The target was bacterial adenosylcobinamide kinase, with the sequence: MSGKIILVTGGARSGKSTFAEQYASEQRKTVAYIATAQIYDTEMQERVTMHRERRPNNWLTYEAPYADADTIKAAAASADVILFDCLTLYTSNLLLSSEAHKHREERVSYILNRVEQLIEAARQSTATVIFVTNEVGLGIVPDNALAREYRDMAGWVNQKVAASAEEVYLVVSGLPVELKKLAVKLGEGGVRHG

The starting nanobody, numbered sequentially along its chain, was: EVQLVESGGGLVQPGGSLRLSCAASGGDFGLAEVGWFRQAPGKEREFVAAINELIESTAYADSVKGRFTISADNSKNTAYLQMNSLKPEDTAVYYCAKLEGHKPSDWGQGTLVTVSS

Computed backbone of the complex, before any changes:
Amino acid sequence: MSGKIILVTGGARSGKSTFAEQYASEQRKTVAYIATAQIYDTEMQERVTMHRERRPNNWLTYEAPYADADTIKAAAASADVILFDCLTLYTSNLLLSSEAHKHREERVSYILNRVEQLIEAARQSTATVIFVTNEVGLGIVPDNALAREYRDMAGWVNQKVAASAEEVYLVVSGLPVELKKLAVKLGEGGVRHG
Amino acid sequence: EVQLVESGGGLVQPGGSLRLSCAASGGDFGLAEVGWFRQAPGKEREFVAAINELIESTAYADSVKGRFTISADNSKNTAYLQMNSLKPEDTAVYYCAKLEGHKPSDWGQGTLVTVSS
């Protein structure tokens, strides 16, 4: 089996989420929505439990702030299209968790490995998986170390997913552009080593 | 040795406003993710608002949406809760908490907000 991977990126309030939702809806297939935002609760329970309430578009919703391969697998068992919203919040969830606080290099390896597991699960499924993310590296460099670490990490996550995606959309001011149709491909023109 | 200190609570009439502050001291962390919670007399502590500075994201309990605004100033290691259009039902001890993976890991001592006519 070979699942299709799509990445949708853009800045804050760019229209990227609207575009991703429209893209998923226009496939005219069953859609599952993986929400990485958490419902805050003083009972301190992390909600990895899949919440099967329907969105306004009759989509199945999985609340998974710490989504893993099993999350993708479960969603793919009940839907033909998976909308994963979003990689940047997911990355911040992992970075801010206690498992990610040991050593910077260990945090990087952990997060990239978790993302690779999502990609591999998506690829092994029959579903089209749409990952939503943000372009975070184009703004002002933050003045604290953790925020700089997050910014670097989010950039690497975006690159890892984009490398595996068949389609990558950049949404700017409500206008989506498919980047892989426009991207320069190096390899036939020579690779320079400095 | 991270300490969180809330301030800005007090007595206010219905319809009034208050601004709570949560200052972090000790250690060298920024306020990457901070939440405000409240506990009314005889009730369980409940979520009010959260901010994730890394992705500039905010979340609010339905009961306070449109009336409360959470913000943060990382240069001062301080989070704020602007509370407008206050109601008697908002009477509670308000706590800020440092969040780790969306869960409270460290709590402040609390500041009392009383809304009474």

All structures and binding outcomes were predicted by computation, and none was measured experimentally.

The first design carried the binder mutations A59T and G101T. A59 had rested against target Y40, while the G101 backbone hydrogen-bonded to target Y66 and L96. Computed binding went down, and the starting nanobody remained the incumbent. No reliable pose emerged, leaving the cause unclear.

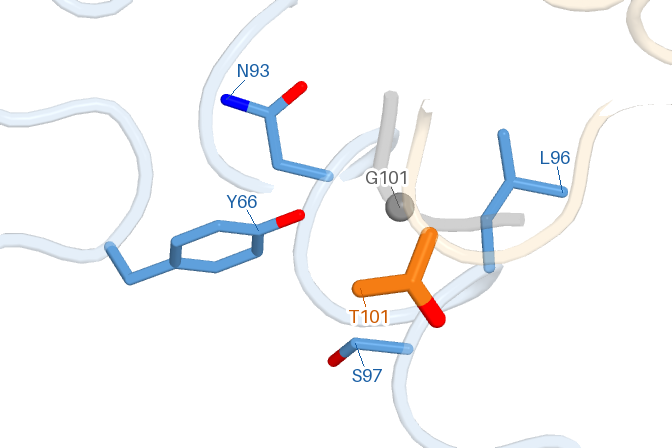
G101T is shown with the old side chain gray, the new one orange, and target Y66, N93, L96 and S97 blue. In every panel, a dashed line is a polar contact in that particular model; the text counts only contacts that most of the models share.

The next design combined A50L and L54V. A50 had touched target Y40, and L54 had lain against target L96, A147 and Y150. The pair ranked far lower and could not be placed with confidence. Crowding at position 50 or lost hydrophobic reach at 54 may have been responsible.

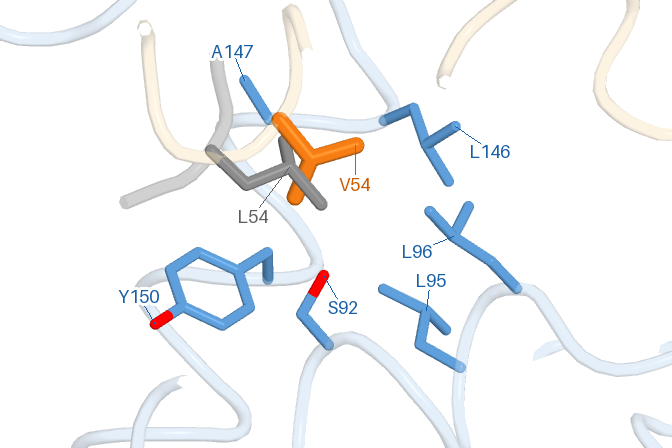
L54V is shown among target L96, L146, A147 and Y150.

In CDR3, E100H replaced a glutamate that grazed target L96, S97 and S98. Its companion, H102G, removed a ring that contacted target Q38 and hydrogen-bonded to target Y40 and N93. This design was predicted to bind more tightly and became the incumbent. In a shifted pose, H100 and binder D28 formed backbone hydrogen bonds to target Y66 and E99, respectively, while binder E33 lost its bond to target Y40. Glycine may have let the loop settle differently, although neither mutation was tested alone.

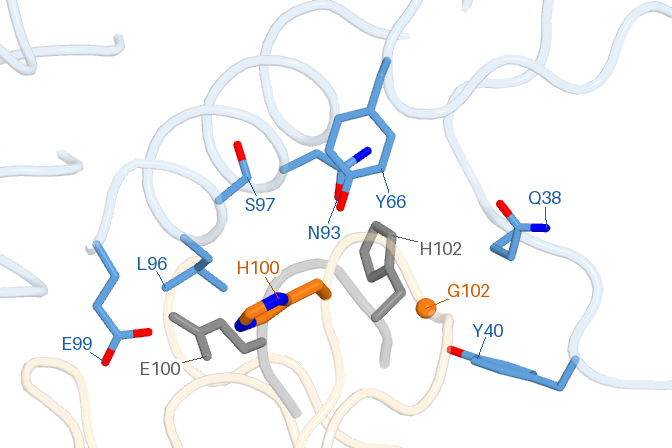
H102G and E100H appear with target Q38, Y40, Y66 and N93.

G27N and N52H altered a glycine that skimmed target E99 and an asparagine hydrogen-bonded to target S92. Computed binding fell sharply. N27 found no lasting partner, and H52 only brushed the target, without the bond to S92. The ring was perhaps a poor substitute for a compact amide.

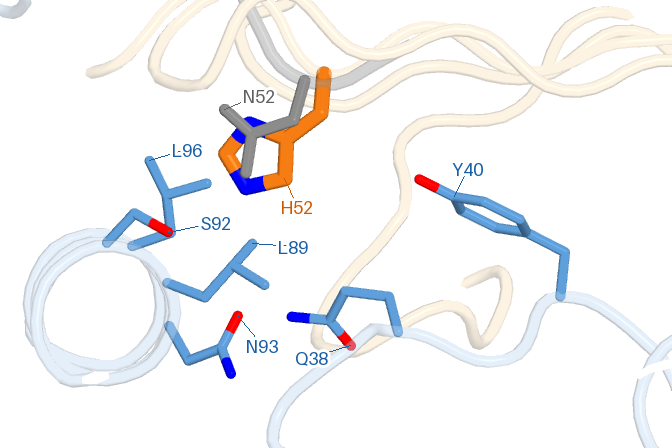
N52H is drawn beside target Y40, S92, N93 and L96.

E33R was then paired with G101A. E33 had only marginal contact with target L96, and the G101 backbone bonded to target Y66. The ranking was essentially unchanged, so the incumbent stayed. R33 gained a salt bridge to target D41 and a hydrogen bond to target Q38, but the pose moved and backbone bonds to target Y66 and E99 were lost, possibly cancelling the gains.

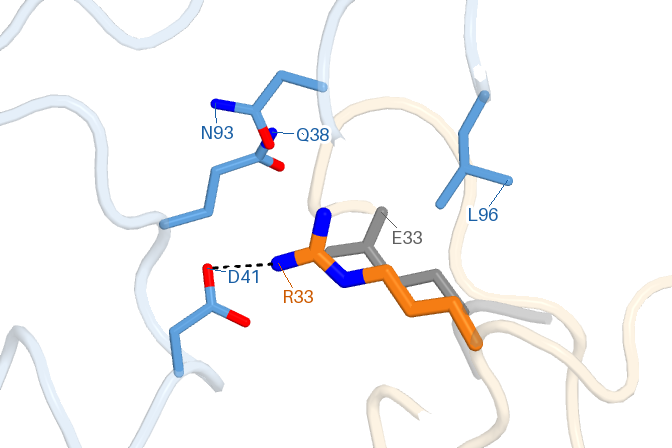
E33R is shown with target Q38, D41, N93 and L96.

N52T and G102D replaced the asparagine bonded to target S92 and a glycine lightly touching target Q38 and Y40. Much weaker binding was predicted. D102 met target Q38, but the pose changed and T52 did not keep the hydrogen bond. Its loss with both histidine and threonine suggested that asparagine's geometry mattered.

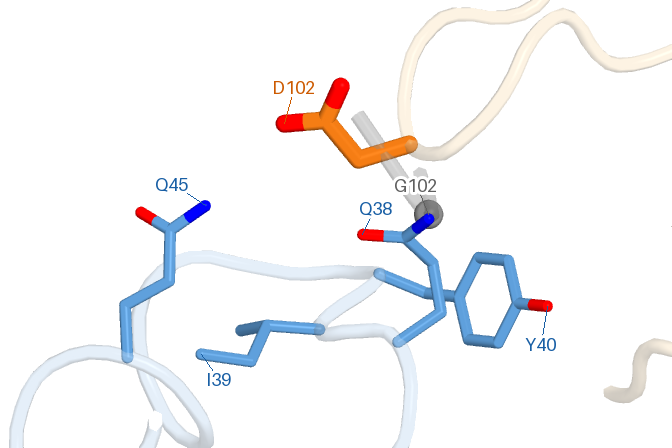
G102D appears near target Q38, I39, Y40 and Q45.

Two CDR1 mutations, F29L and E33L, followed. F29 had nestled against target L96, E99, R107 and L146, whereas E33 scarcely reached target L96. The design ranked lower. Although L33 now packed against target L96, L29 held no stable contact, suggesting that leucine could not replace the broad aromatic face.

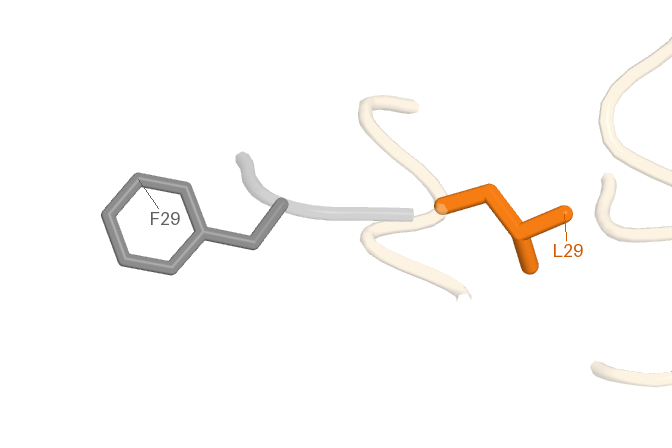
F29L is shown with the old binder laid onto the new pose and no target residue near enough to draw.

L54H and G101S changed the leucine lying against target L96, L146, A147 and Y150 and the glycine bonded to target Y66. Computed binding dropped steeply. No dependable pose was obtained, but a polar histidine would plausibly suit that hydrophobic patch poorly.

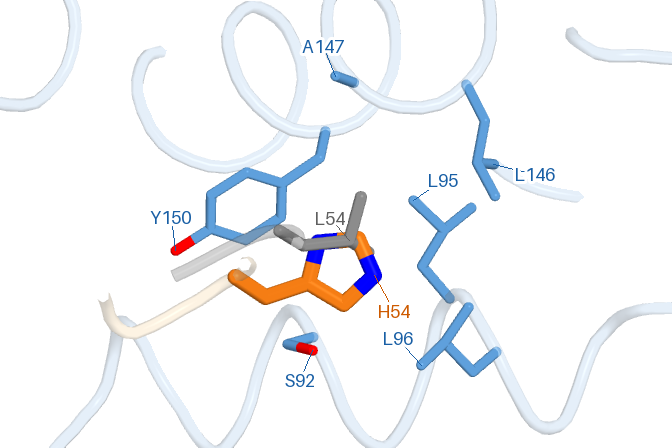
L54H, laid onto the earlier design's pose, is shown with target L96, L146, A147 and Y150.

F29H came with I55W. F29 had spanned target L96, E99, R107 and L146, and I55 had touched target L89 and Y150. This variant was predicted to bind more weakly. As the pose shifted, H29 retained only target L146, while W55 lay against target C86, T88 and L89. Reduced packing at 29 or excess bulk at 55 could explain the decline.

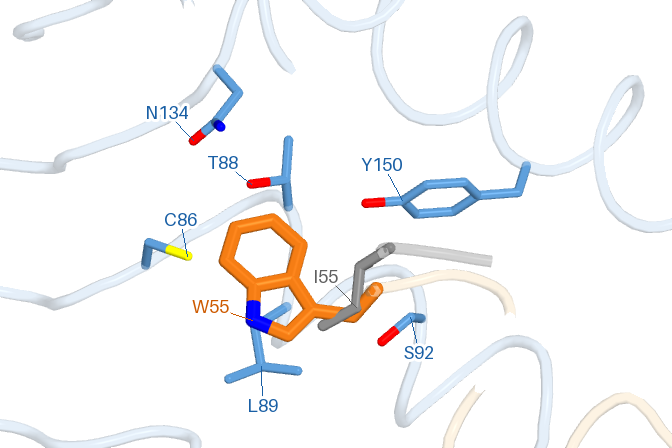
I55W is drawn with target C86, T88, L89 and Y150.

I55S and G101R replaced the isoleucine on target L89 and Y150 and the glycine whose backbone bonded to target Y66. Computed binding went up, and both mutations were carried forward. R101 lay along target Y66 and S97, S55 made only faint contact, and binder E33 regained its hydrogen bond to target Y40. Packing by the long arginine side chain may have outweighed what serine gave up.

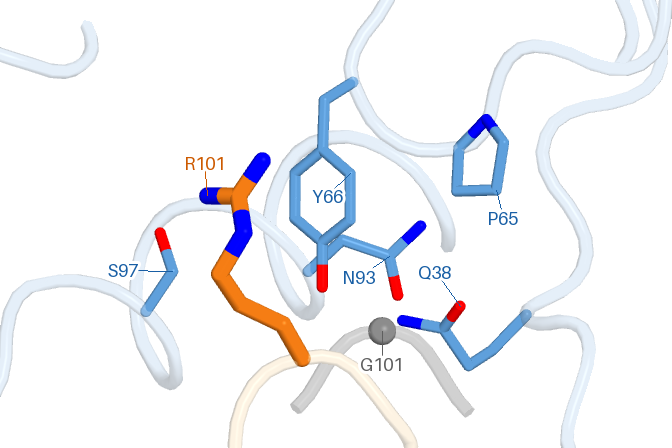
G101R appears alongside target Q38, Y66, N93 and S97.

The next mutations were E33N and S55V. E33 had hydrogen-bonded to target Y40, and S55 had hardly reached target L89, S92 and Y150. Predicted binding stayed about level, and neither was retained. N33 preserved the bond and V55 packed against target L89 and Y150; the contacts did not explain why this brought no gain.

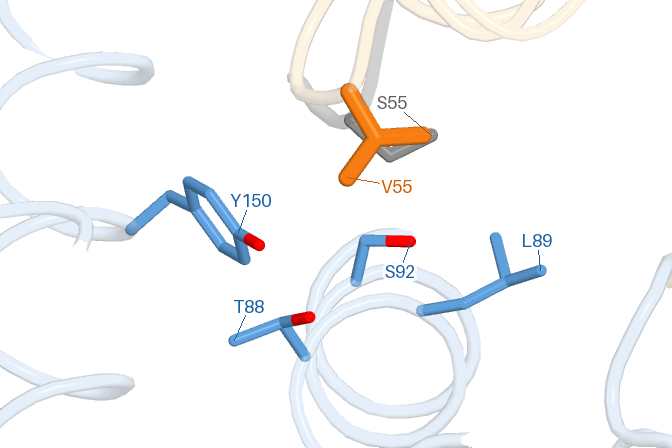
S55V is shown with target T88, L89, S92 and Y150.

S55V was also combined with D28T. Unlike the loosely engaged S55, D28 had packed against target E99 and formed a backbone hydrogen bond with it, bringing two negative charges together. The design ranked higher and became the incumbent. T28 kept both contacts without the charge, and V55 again met target L89 and Y150. Relief of repulsion was a likely contributor, though valine may also have helped.

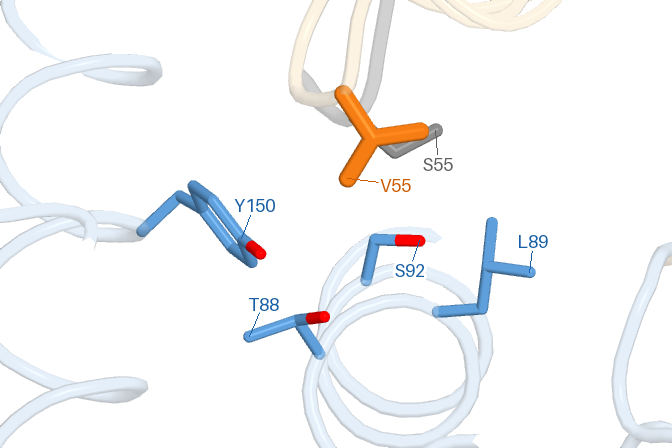
S55V is drawn among target T88, L89, S92 and Y150.

V55L and R101L placed leucines where valine had touched target L89 and Y150 and arginine had touched target Y66 and S97. A large fall in computed binding resulted. Without a trustworthy pose, altered shape at 55 could not be distinguished from loss of the arginine as the cause.

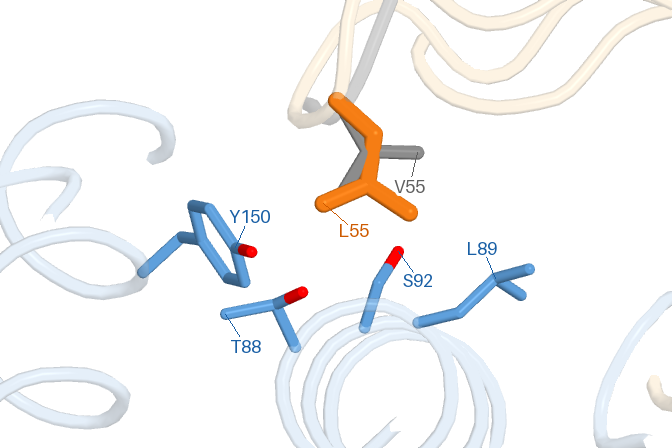
V55L appears beside target T88, L89, S92 and Y150.

E33N and L99F changed two neighbours of target Y40, one hydrogen-bonded to it and the other packed against it. The variant ranked far below the incumbent. Both contacts survived, but binder D62 and K65 now lay near the like-charged target E43 and R47, respectively. That repulsion, or the larger ring at 99, may have been costly.

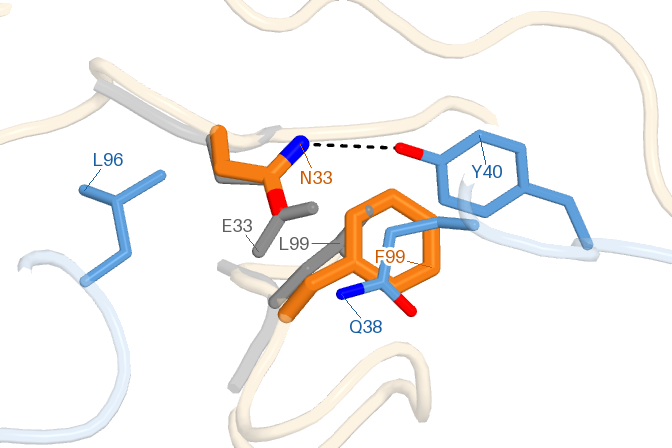
E33N and L99F are shown with target Q38, Y40 and L96.

Another design joined L99F to A32G. L99 had contacted target Y40, while A32 grazed target L96 and L146. Predicted binding weakened. The new residues kept similar contacts, but binder F29 lost its packing against target L96. Two declines with L99F cast suspicion on phenylalanine without isolating its effect.

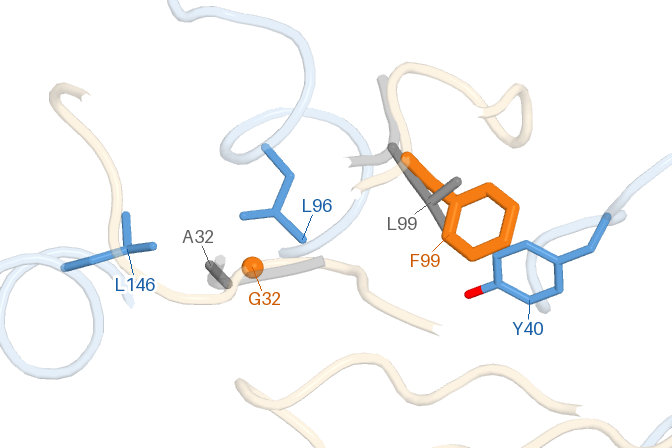
L99F and A32G are drawn with target Y40, L96 and L146.

F29L and K103Q replaced the ring on target L96, E99, R107 and L146 and a lysine resting on target Q45. The design was predicted to bind far more weakly. L29 reached only target L146, and Q103 merely skimmed target I39 and Y40, so lost packing in both loops probably contributed.

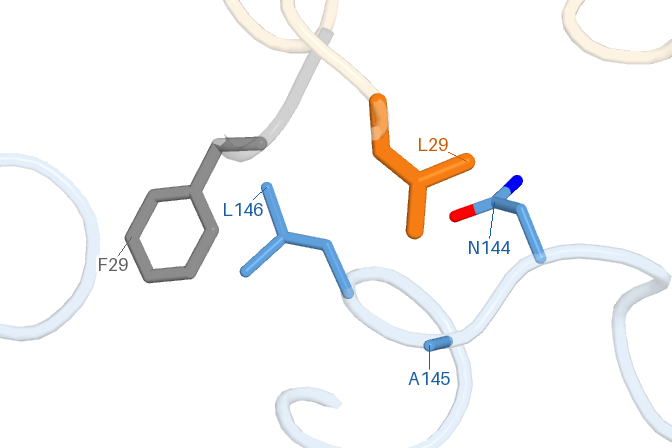
F29L is shown near target N144, A145 and L146, with the old binder laid onto the new pose.

V55I and L99D altered the valine on target L89 and Y150 and the leucine on target Y40. Computed binding went down sharply, and the pose was uncertain. Because earlier incumbents had accommodated I55, a charge placed against the tyrosine ring seemed the likelier cause.

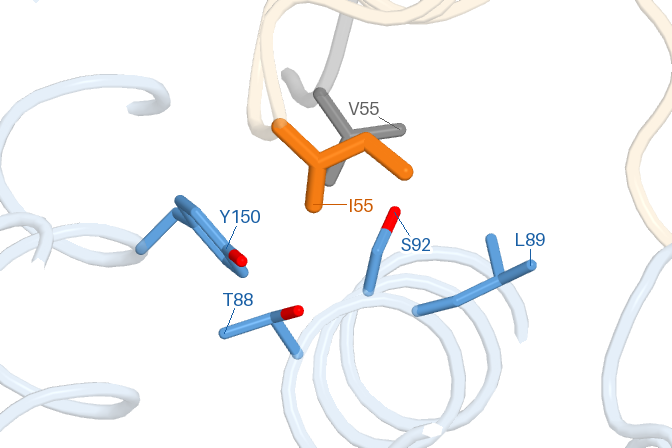
V55I appears with target T88, L89, S92 and Y150.

F29W enlarged the ring contacting target L96, E99, R107 and L146, while K98N replaced a lysine salt-bridged to target E99. This pair ranked lower. W29 packed only against target L146, and N98 had no persistent contact. A poorer ring fit, the missing salt bridge, or both could account for the result.

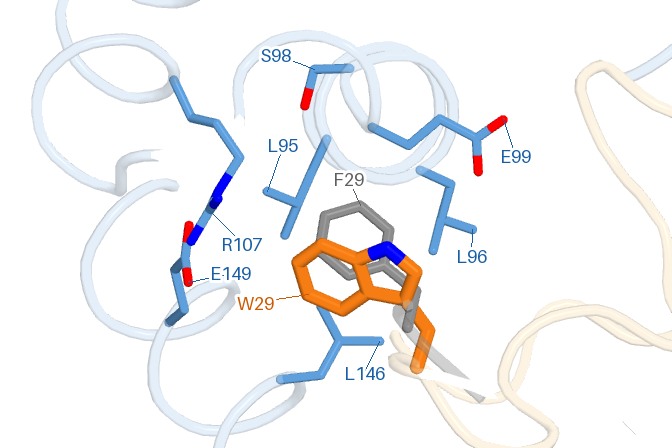
F29W is shown among target L96, E99, R107 and L146.

The best design overall carried D28T, I55V, E100H, G101R and H102G, and ranked far above the start with a confidently predicted interface. Its sequence was: EVQLVESGGGLVQPGGSLRLSCAASGGTFGLAEVGWFRQAPGKEREFVAAINELVESTAYADSVKGRFTISADNSKNTAYLQMNSLKPEDTAVYYCAKLHRGKPSDWGQGTLVTVSS

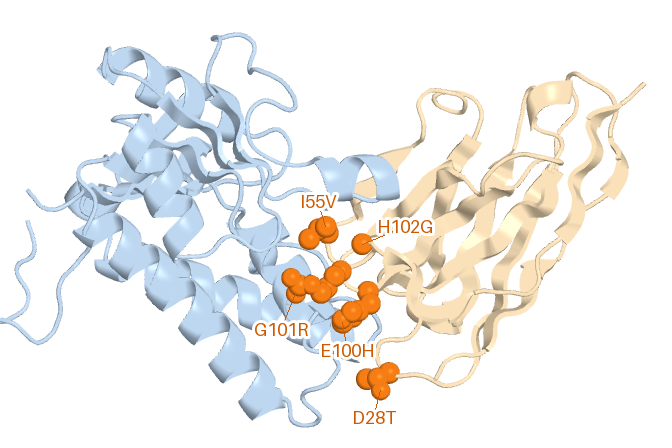
The final complex is shown with the target pale blue, the binder pale orange and side chains differing from the start as orange spheres.

Although paired mutations left individual effects uncertain, the predictions favored closely fitted hydrophobic side chains against the target's helices. These were phenylalanine at binder position 29, on target L96 and L146; leucine at 54, on target L96, A147 and Y150; and a compact valine at 55, on target L89 and Y150. Target Y40 was best surrounded by binder F47, A50, A59 and L99, with a hydrogen bond from position 33.

Among polar contacts, the predictions favored binder N52 bonded to target S92, and an uncharged T28 and positive K98 beside target E99. In CDR3 they favored H100 and R101 near target S97, with the arginine also on target Y66, and G102 and K103 at target Q45. They argued against replacing binder F29, N52 or L54, against added bulk or negative charge at 99, and against like charges facing each other across the interface.